User: What surface does this minibinder cover on its target, a bacterial cupin type-2 domain-containing protein?

Target: MPHPNKIDFSAIEWISPMPGVRFKRHVVGNKQLRLVEYSREFAEPDWCVKGHTGYVIDGELEIDFDGTPVLYNTGDAINIPAGEENRHKAKILSEKATVFLSEDV

Starting binder: GRVFSEAELKRIFKEVYRRFYRRRREQGMSAAEAARILARSLEITDNMSLSQLEALKDFDFLAGMYREYLREQ

Predicted starting complex, target first:
Amino acid sequence: MPHPNKIDFSAIEWISPMPGVRFKRHVVGNKQLRLVEYSREFAEPDWCVKGHTGYVIDGELEIDFDGTPVLYNTGDAINIPAGEENRHKAKILSEKATVFLSEDV
Amino acid sequence: GRVFSEAELKRIFKEVYRRFYRRRREQGMSAAEAARILARSLEITDNMSLSQLEALKDFDFLAGMYREYLREQ
Repeated sequence: MPHPNKIDFSAIEWISPMPGVRFKRHVVGNKQLRLVEYSREFAEPDWCVKGHTGYVIDGELEIDFDGTPVLYNTGDAINIPAGEENRHKAKILSEKATVFLSEDV
Repeated sequence: GRVFSEAELKRIFKEVYRRFYRRRREQGMSAAEAARILARSLEITDNMSLSQLEALKDFDFLAGMYREYLREQ
């Protein structure tokens, strides 16, 4: 059995809730850790108000903060506080994008 | 928070997906495309385990749509 402080994502199955996105997740207490793969098919009809701390493993995405677009590329960190004041929508600019996220649940 | 069975979560997320694609129609998605993709989303939801359904509660914009739907109930 792996050590409890190590997450082996290769042992976790993908969940694809809709076209253009799939993820793996592991819940630890009141946090979840996710490995997320997006494609350009992915579209959001609504603003996200969740907080996200993470890292762009590969790809290019644009996060629109209530009308202000911000570009993220491979190697960039994500630090979005939760709340309406930081509401956002992601748009995938590369063919695919992969991010790691830590989030409150 | 409220605890839902697998069957209840499937019902809830199917309705959340119907609302999602209704909004996509309003934003210009064709009726044929929306119907086809919605059918796929509903089929996928029917095949999810409880663990997978629980994961949707905290997925990005679906988290907000889920909470919005529950408030209206």

Advisor: It covers two target loops and the neighboring strands. One loop carries Pro17, Met18 and Pro19, the other runs through Phe42, Pro45 and Asp46, and the strands contribute Phe23, Arg25 and Arg34. Since structures and outcomes here are model predictions, experiments might show something different.

User: In the first trial, what does methionine in place of the binder's Phe61 do?

Advisor: Phe61, in helix 4, lies against target Met18, Phe42, Glu44, Pro45 and Asp46. The swap ranks about level with the start, which stays the current lead. Methionine keeps only Pro45, while binder Asp58 gains a salt bridge to target Arg25. The contacts don't explain why losing so much packing is tolerated.

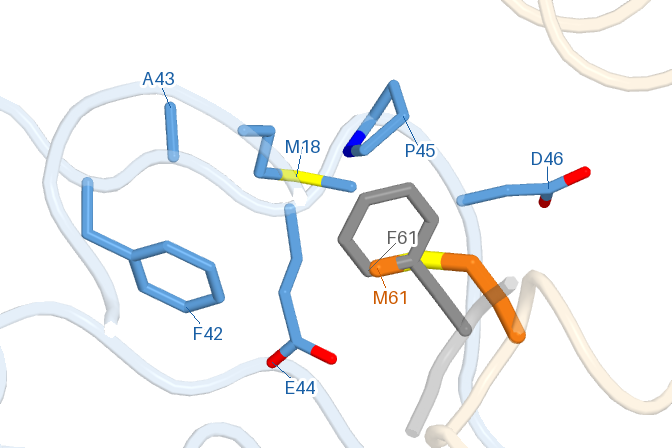
Methionine (orange) in place of binder Phe61 (gray), with target residues in blue, including Met18, Phe42 and Pro45. Dashes in these pictures mark polar contacts in a single prediction; the text follows the consensus of the predictions, so the two can differ.

User: And methionine in place of Ile37?

Advisor: Ile37, in helix 2, rests on target Pro19. Predicted binding is essentially unchanged. Methionine keeps Pro19 and reaches target Glu41, and binder Arg40 picks up both. One hydrophobic side chain seems able to stand in for another here.

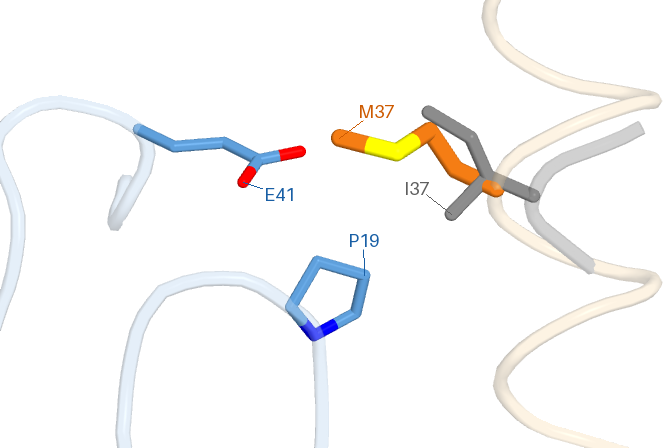
Methionine in place of Ile37, beside target Pro19 and Glu41.

User: What about methionine in place of Tyr17?

Advisor: This helix 1 tyrosine touches target Pro17 and hydrogen-bonds to its backbone. The variant scores on a par with the lead. Methionine gives up the bond and meets target Met18, while binder Met48 now touches Pro17, perhaps compensating.

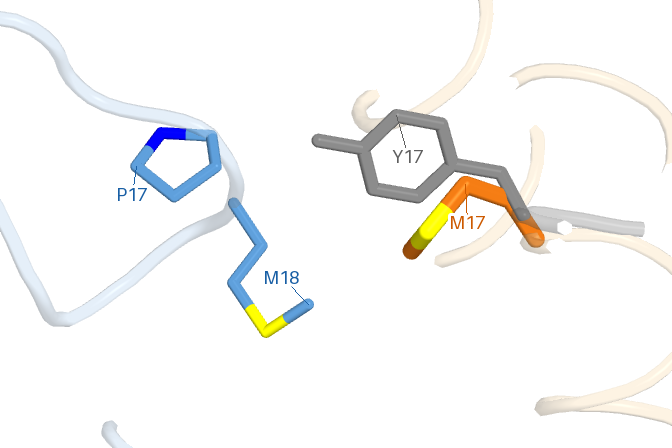
Methionine in place of Tyr17, with target Pro17 and Met18.

User: How does aspartate in place of Glu54 fare?

Advisor: Glu54, in helix 3, only grazes target Arg25. The ranking hardly moves. Aspartate keeps the same charge and marginal contact, so the shorter side chain probably matters little.

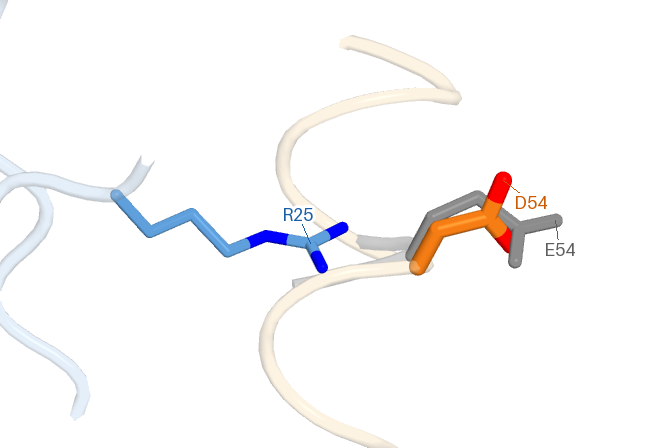
Aspartate in place of Glu54, near target Arg25.

User: What happens with glutamine in place of Leu56?

Advisor: Leu56, also in helix 3, sits against target Pro17. The calculation disfavors the swap. The variant cannot be placed reliably on the target, so its contacts are unknown, but a polar amide is plausibly a poor partner for the nonpolar proline ring.

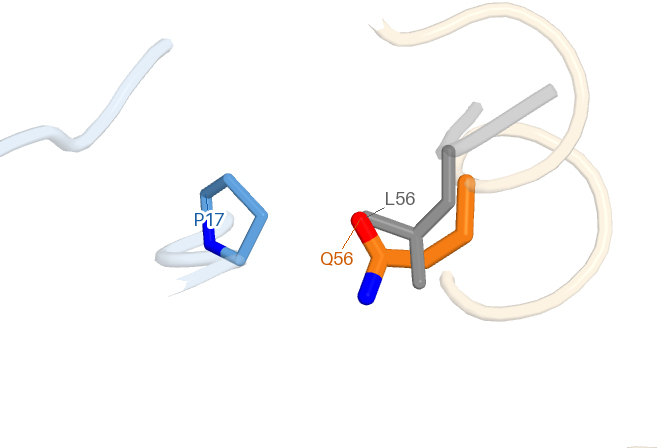
Glutamine in place of Leu56, next to target Pro17.

User: And tryptophan in place of Asp60?

Advisor: Asp60, in a binder loop, forms a salt bridge with target Arg34 and a hydrogen bond with Tyr38, though the target's like-charged Glu44 and Glu103 are close. This variant ranks worse. Its binding position is uncertain too. Tryptophan cannot make the salt bridge and may be too bulky for this polar spot.

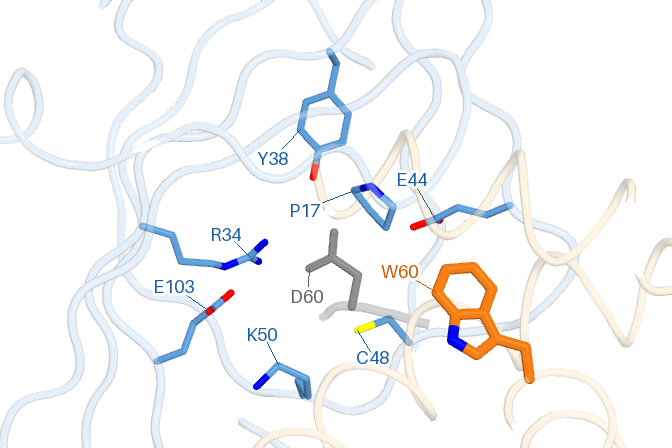
Tryptophan in place of Asp60, laid onto the earlier design's pose, among target residues including Arg34, Tyr38 and Glu103.

User: What does glutamate in place of Ala39 do?

Advisor: Ala39, in helix 2, has no lasting contact with the target. The calculation has no real preference, and glutamate stays out of the interface as well. The bridge from binder Asp58 to target Arg25 reappears, and its turning up after unrelated swaps suggests small variations in the modelled pose.

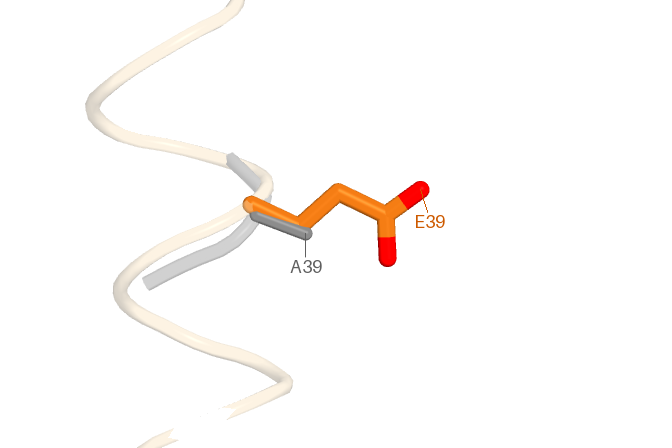
Glutamate in place of Ala39, with no target residue close enough to be drawn.

User: How about tyrosine in place of Phe20?

Advisor: From helix 1, Phe20 touches target Met18 and Pro45, spanning the two loops. Predicted binding is stronger, and the Tyr20 design becomes the current lead. The ring keeps the same partners. Its hydroxyl could add a polar interaction, but this trial's contacts don't show one.

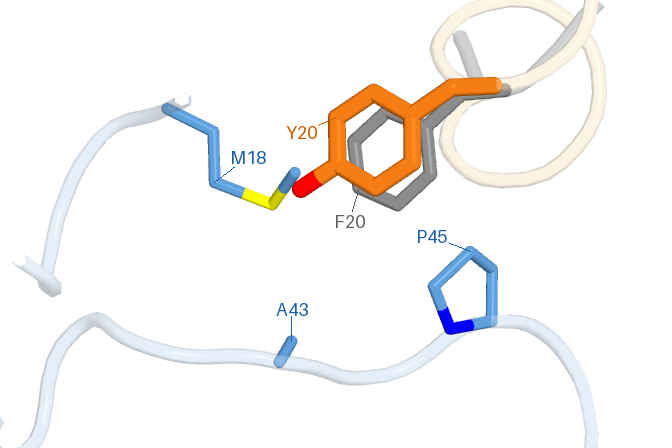
Tyrosine in place of Phe20, with target Met18, Ala43 and Pro45.

User: And asparagine in place of Gln27?

Advisor: Gln27, further along helix 1, contacts target Pro45 and hydrogen-bonds to its backbone. The result is about even, so Gln27 stays. The shorter asparagine loses the bond and just brushes Pro45, which suggests the bond contributes little.

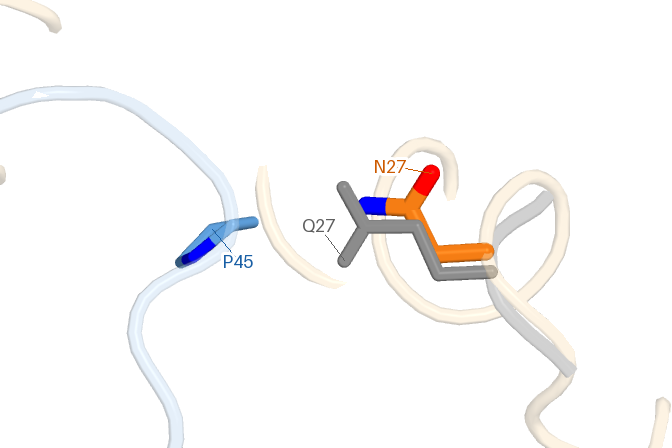
Asparagine in place of Gln27, near target Pro45.

User: What comes of leucine in place of Arg24?

Advisor: Arg24, in the same helix, also leans on target Pro45. The modelled interface improves greatly, and the current lead now carries Tyr20 and Leu24. Leucine keeps the Pro45 contact, probably suiting that ring better than a flexible, charged side chain does. The fit shifts elsewhere too: binder Arg40 gains target Pro19, and binder Phe59 gains target Phe42. Binder Asp60 moves clear of the target's like-charged Glu44, while binder Asp58 loses a backbone hydrogen bond to target Lys50.

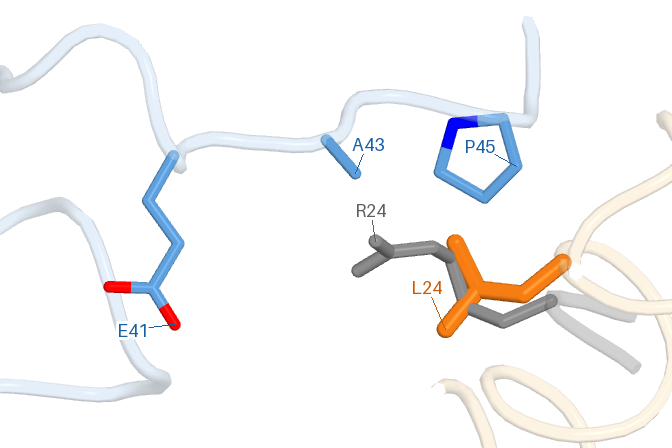
Leucine in place of Arg24, with target Glu41, Ala43 and Pro45.

User: What about glycine in place of Ile37?

Advisor: Ile37 still covers target Pro19. The variant scores far below the lead. Glycine has no side chain to maintain that contact, and its flexibility may also loosen helix 2.

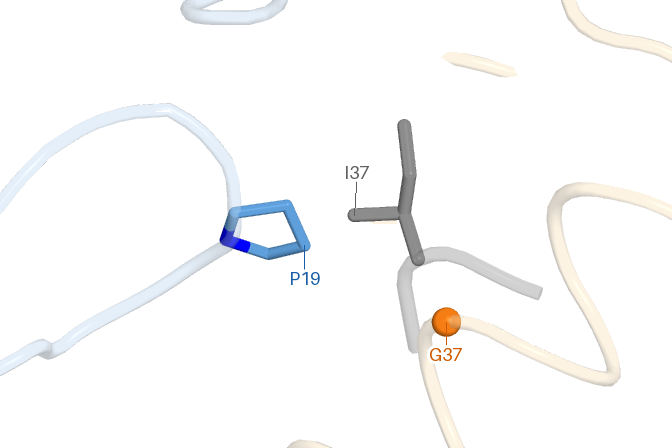
Glycine in place of Ile37, opposite target Pro19.

User: And serine in place of Asp58?

Advisor: In the current lead, this helix 3 aspartate pairs with target Arg25, touches Val105 and makes a backbone hydrogen bond to Gln32. Predicted binding holds about steady. Serine drops Arg25 and Val105 but keeps the backbone bond, adding another to target Lys50 and a side-chain bond to Gln32. These may offset the lost salt bridge.

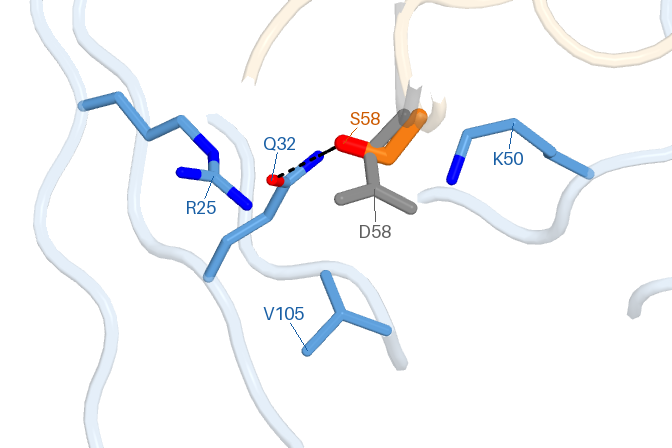
Serine in place of Asp58, with target Arg25, Gln32, Lys50 and Val105.

User: How does glutamine in place of Ile37 compare?

Advisor: The contact in question is again target Pro19. The calculation strongly disfavors this swap. Glutamine still reaches the proline, but binder Arg40 loses it, and binder Glu33 sits near the target's like-charged Glu41. Since methionine is tolerated, albeit in the starting design, the position seems to need hydrophobic character as well as reach.

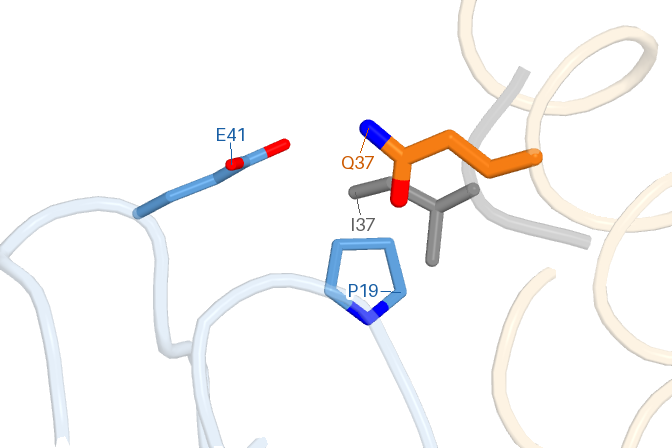
Glutamine in place of Ile37, beside target Pro19 and Glu41.

User: What does methionine in place of Phe61 do in the current lead?

Advisor: Here Phe61 touches target Met18, Phe42, Glu44, Pro45, Asp46 and Cys48. The modelled interface deteriorates sharply. Methionine retains only Met18, Glu44 and Pro45. Binder Phe59 also loses target Phe42, and binder Asp60 is back near target Glu44. The same swap is neutral in the starting design, so the fit reached with Tyr20 and Leu24 may depend more on this ring.

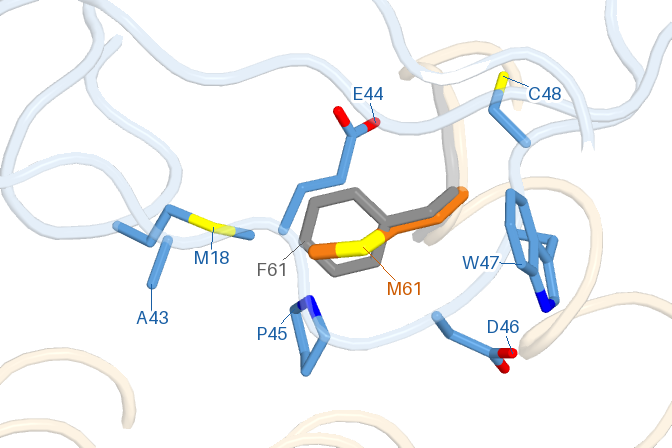
Methionine in place of Phe61, with target residues including Met18, Glu44, Pro45 and Asp46.

User: And valine in place of Phe61?

Advisor: It replaces the same ring between the target's loops, and ranks far worse. Valine touches only target Asp46, which binder Met65 now loses. It is probably too short to span the site.

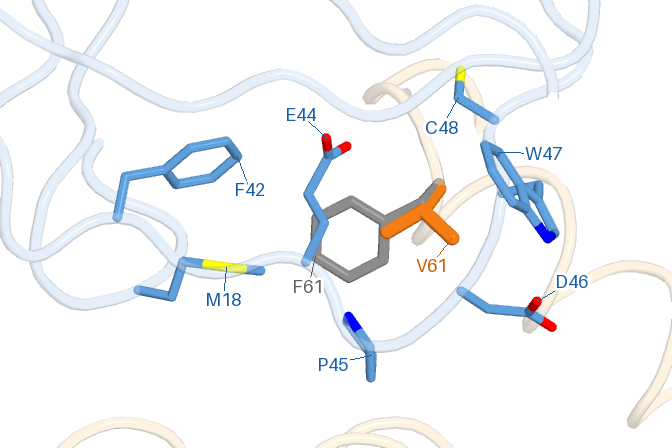
Valine in place of Phe61, with target residues including Met18, Phe42, Pro45 and Asp46.

User: What about leucine in place of Phe61?

Advisor: The same contacts, from target Met18 to Cys48, are involved. Predicted binding is much weaker, and no dependable placement emerges. Taken with methionine and valine, this suggests that hydrophobicity alone is insufficient in this lead, and that the broad, flat ring matters.

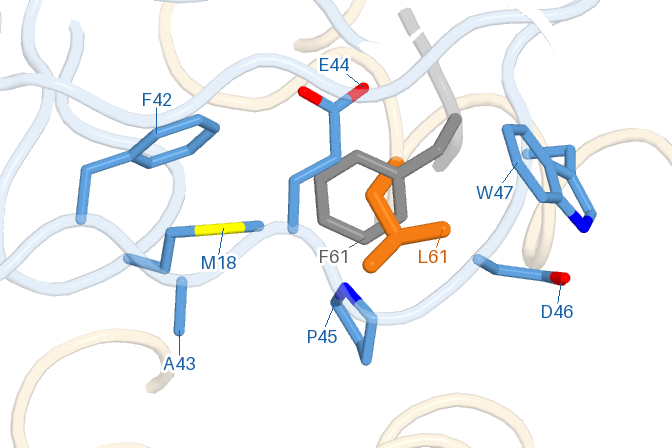
Leucine in place of Phe61, laid onto the earlier design's pose, near target residues including Met18, Phe42 and Pro45.

User: How does phenylalanine in place of Met65 fare?

Advisor: Met65, a turn further along helix 4, lies against target Asp46. The variant scores below the lead. Phenylalanine keeps that contact, but binder Phe61 loses target Cys48, so the rigid new ring may disturb its neighbor.

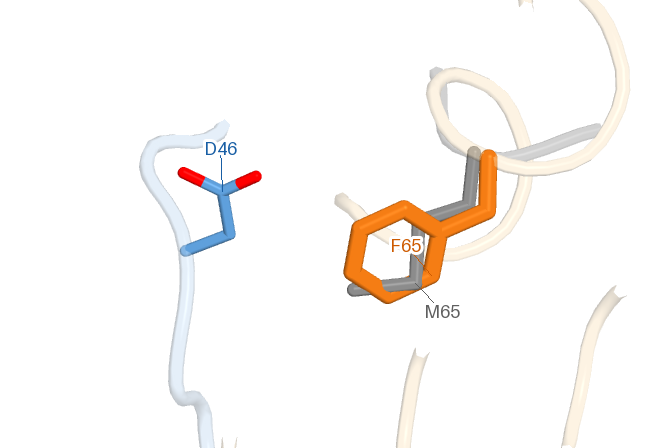
Phenylalanine in place of Met65, next to target Asp46.

User: And methionine in place of Ile44?

Advisor: Ile44, in helix 2, only skims target Ser16. The calculation favors the swap, making this the current lead. Methionine settles against target Ser16, Met18 and Pro19, its longer, unbranched side chain apparently reaching loop surface that isoleucine misses.

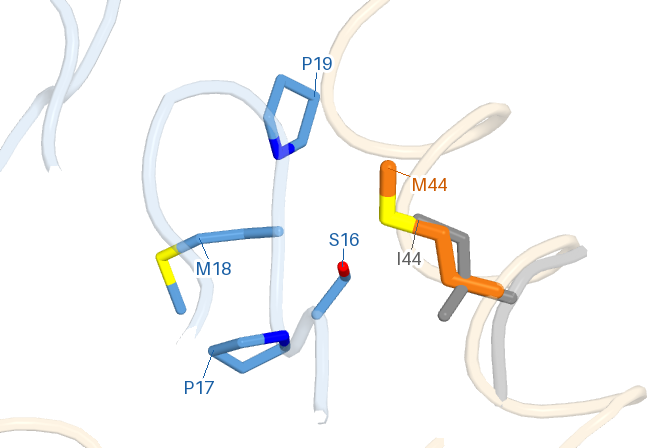
Methionine in place of Ile44, along target Ser16, Pro17, Met18 and Pro19.

User: Which design ranks best overall?

Advisor: The one with tyrosine in place of Phe20, leucine in place of Arg24 and methionine in place of Ile44.

Final binder: GRVFSEAELKRIFKEVYRRYYRRLREQGMSAAEAARILARSLEMTDNMSLSQLEALKDFDFLAGMYREYLREQ

It ranks far better than the start, and its interface is predicted with confidence. In this complex, binder Tyr20 also hydrogen-bonds to the backbone of target Ala43, a possible reason for its advantage over phenylalanine.

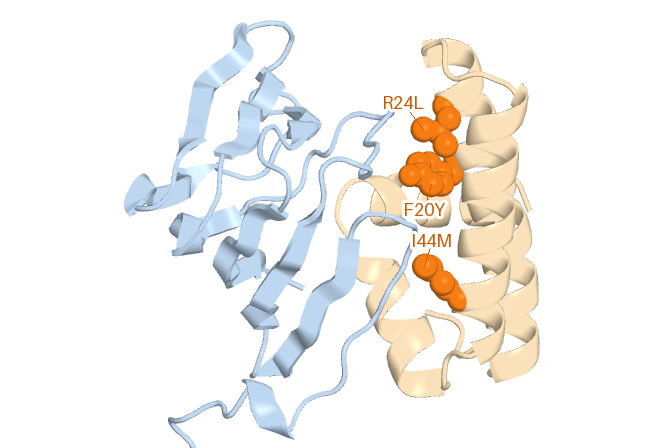
The whole final complex, with the target pale blue, the binder pale orange and the side chains that differ from the start as orange spheres.

User: So what does this target want from a binder?

Advisor: The predictions favor hydrophobic cover for both target loops, with the binder's Tyr20 and Phe61 spanning Met18 and Pro45. They favor nonpolar partners for the target's prolines: Leu24 at Pro45, Leu56 at Pro17, and Ile37 and the long Met44 at Pro19. Binder Phe59 links the first loop to target Val21 and Phe23, though no swap tests it. Aspartate at binder position 60, facing target Arg34, is preferred to tryptophan.

The calculation disfavors glutamine at binder position 37 or 56, glycine at 37, phenylalanine at 65 and, once Tyr20 and Leu24 are present, methionine, valine or leucine at 61. Positions 17, 27, 39, 54 and 58 each tolerate the one swap tried, although position 61 shows that such tolerance can vanish as the rest of the binder changes.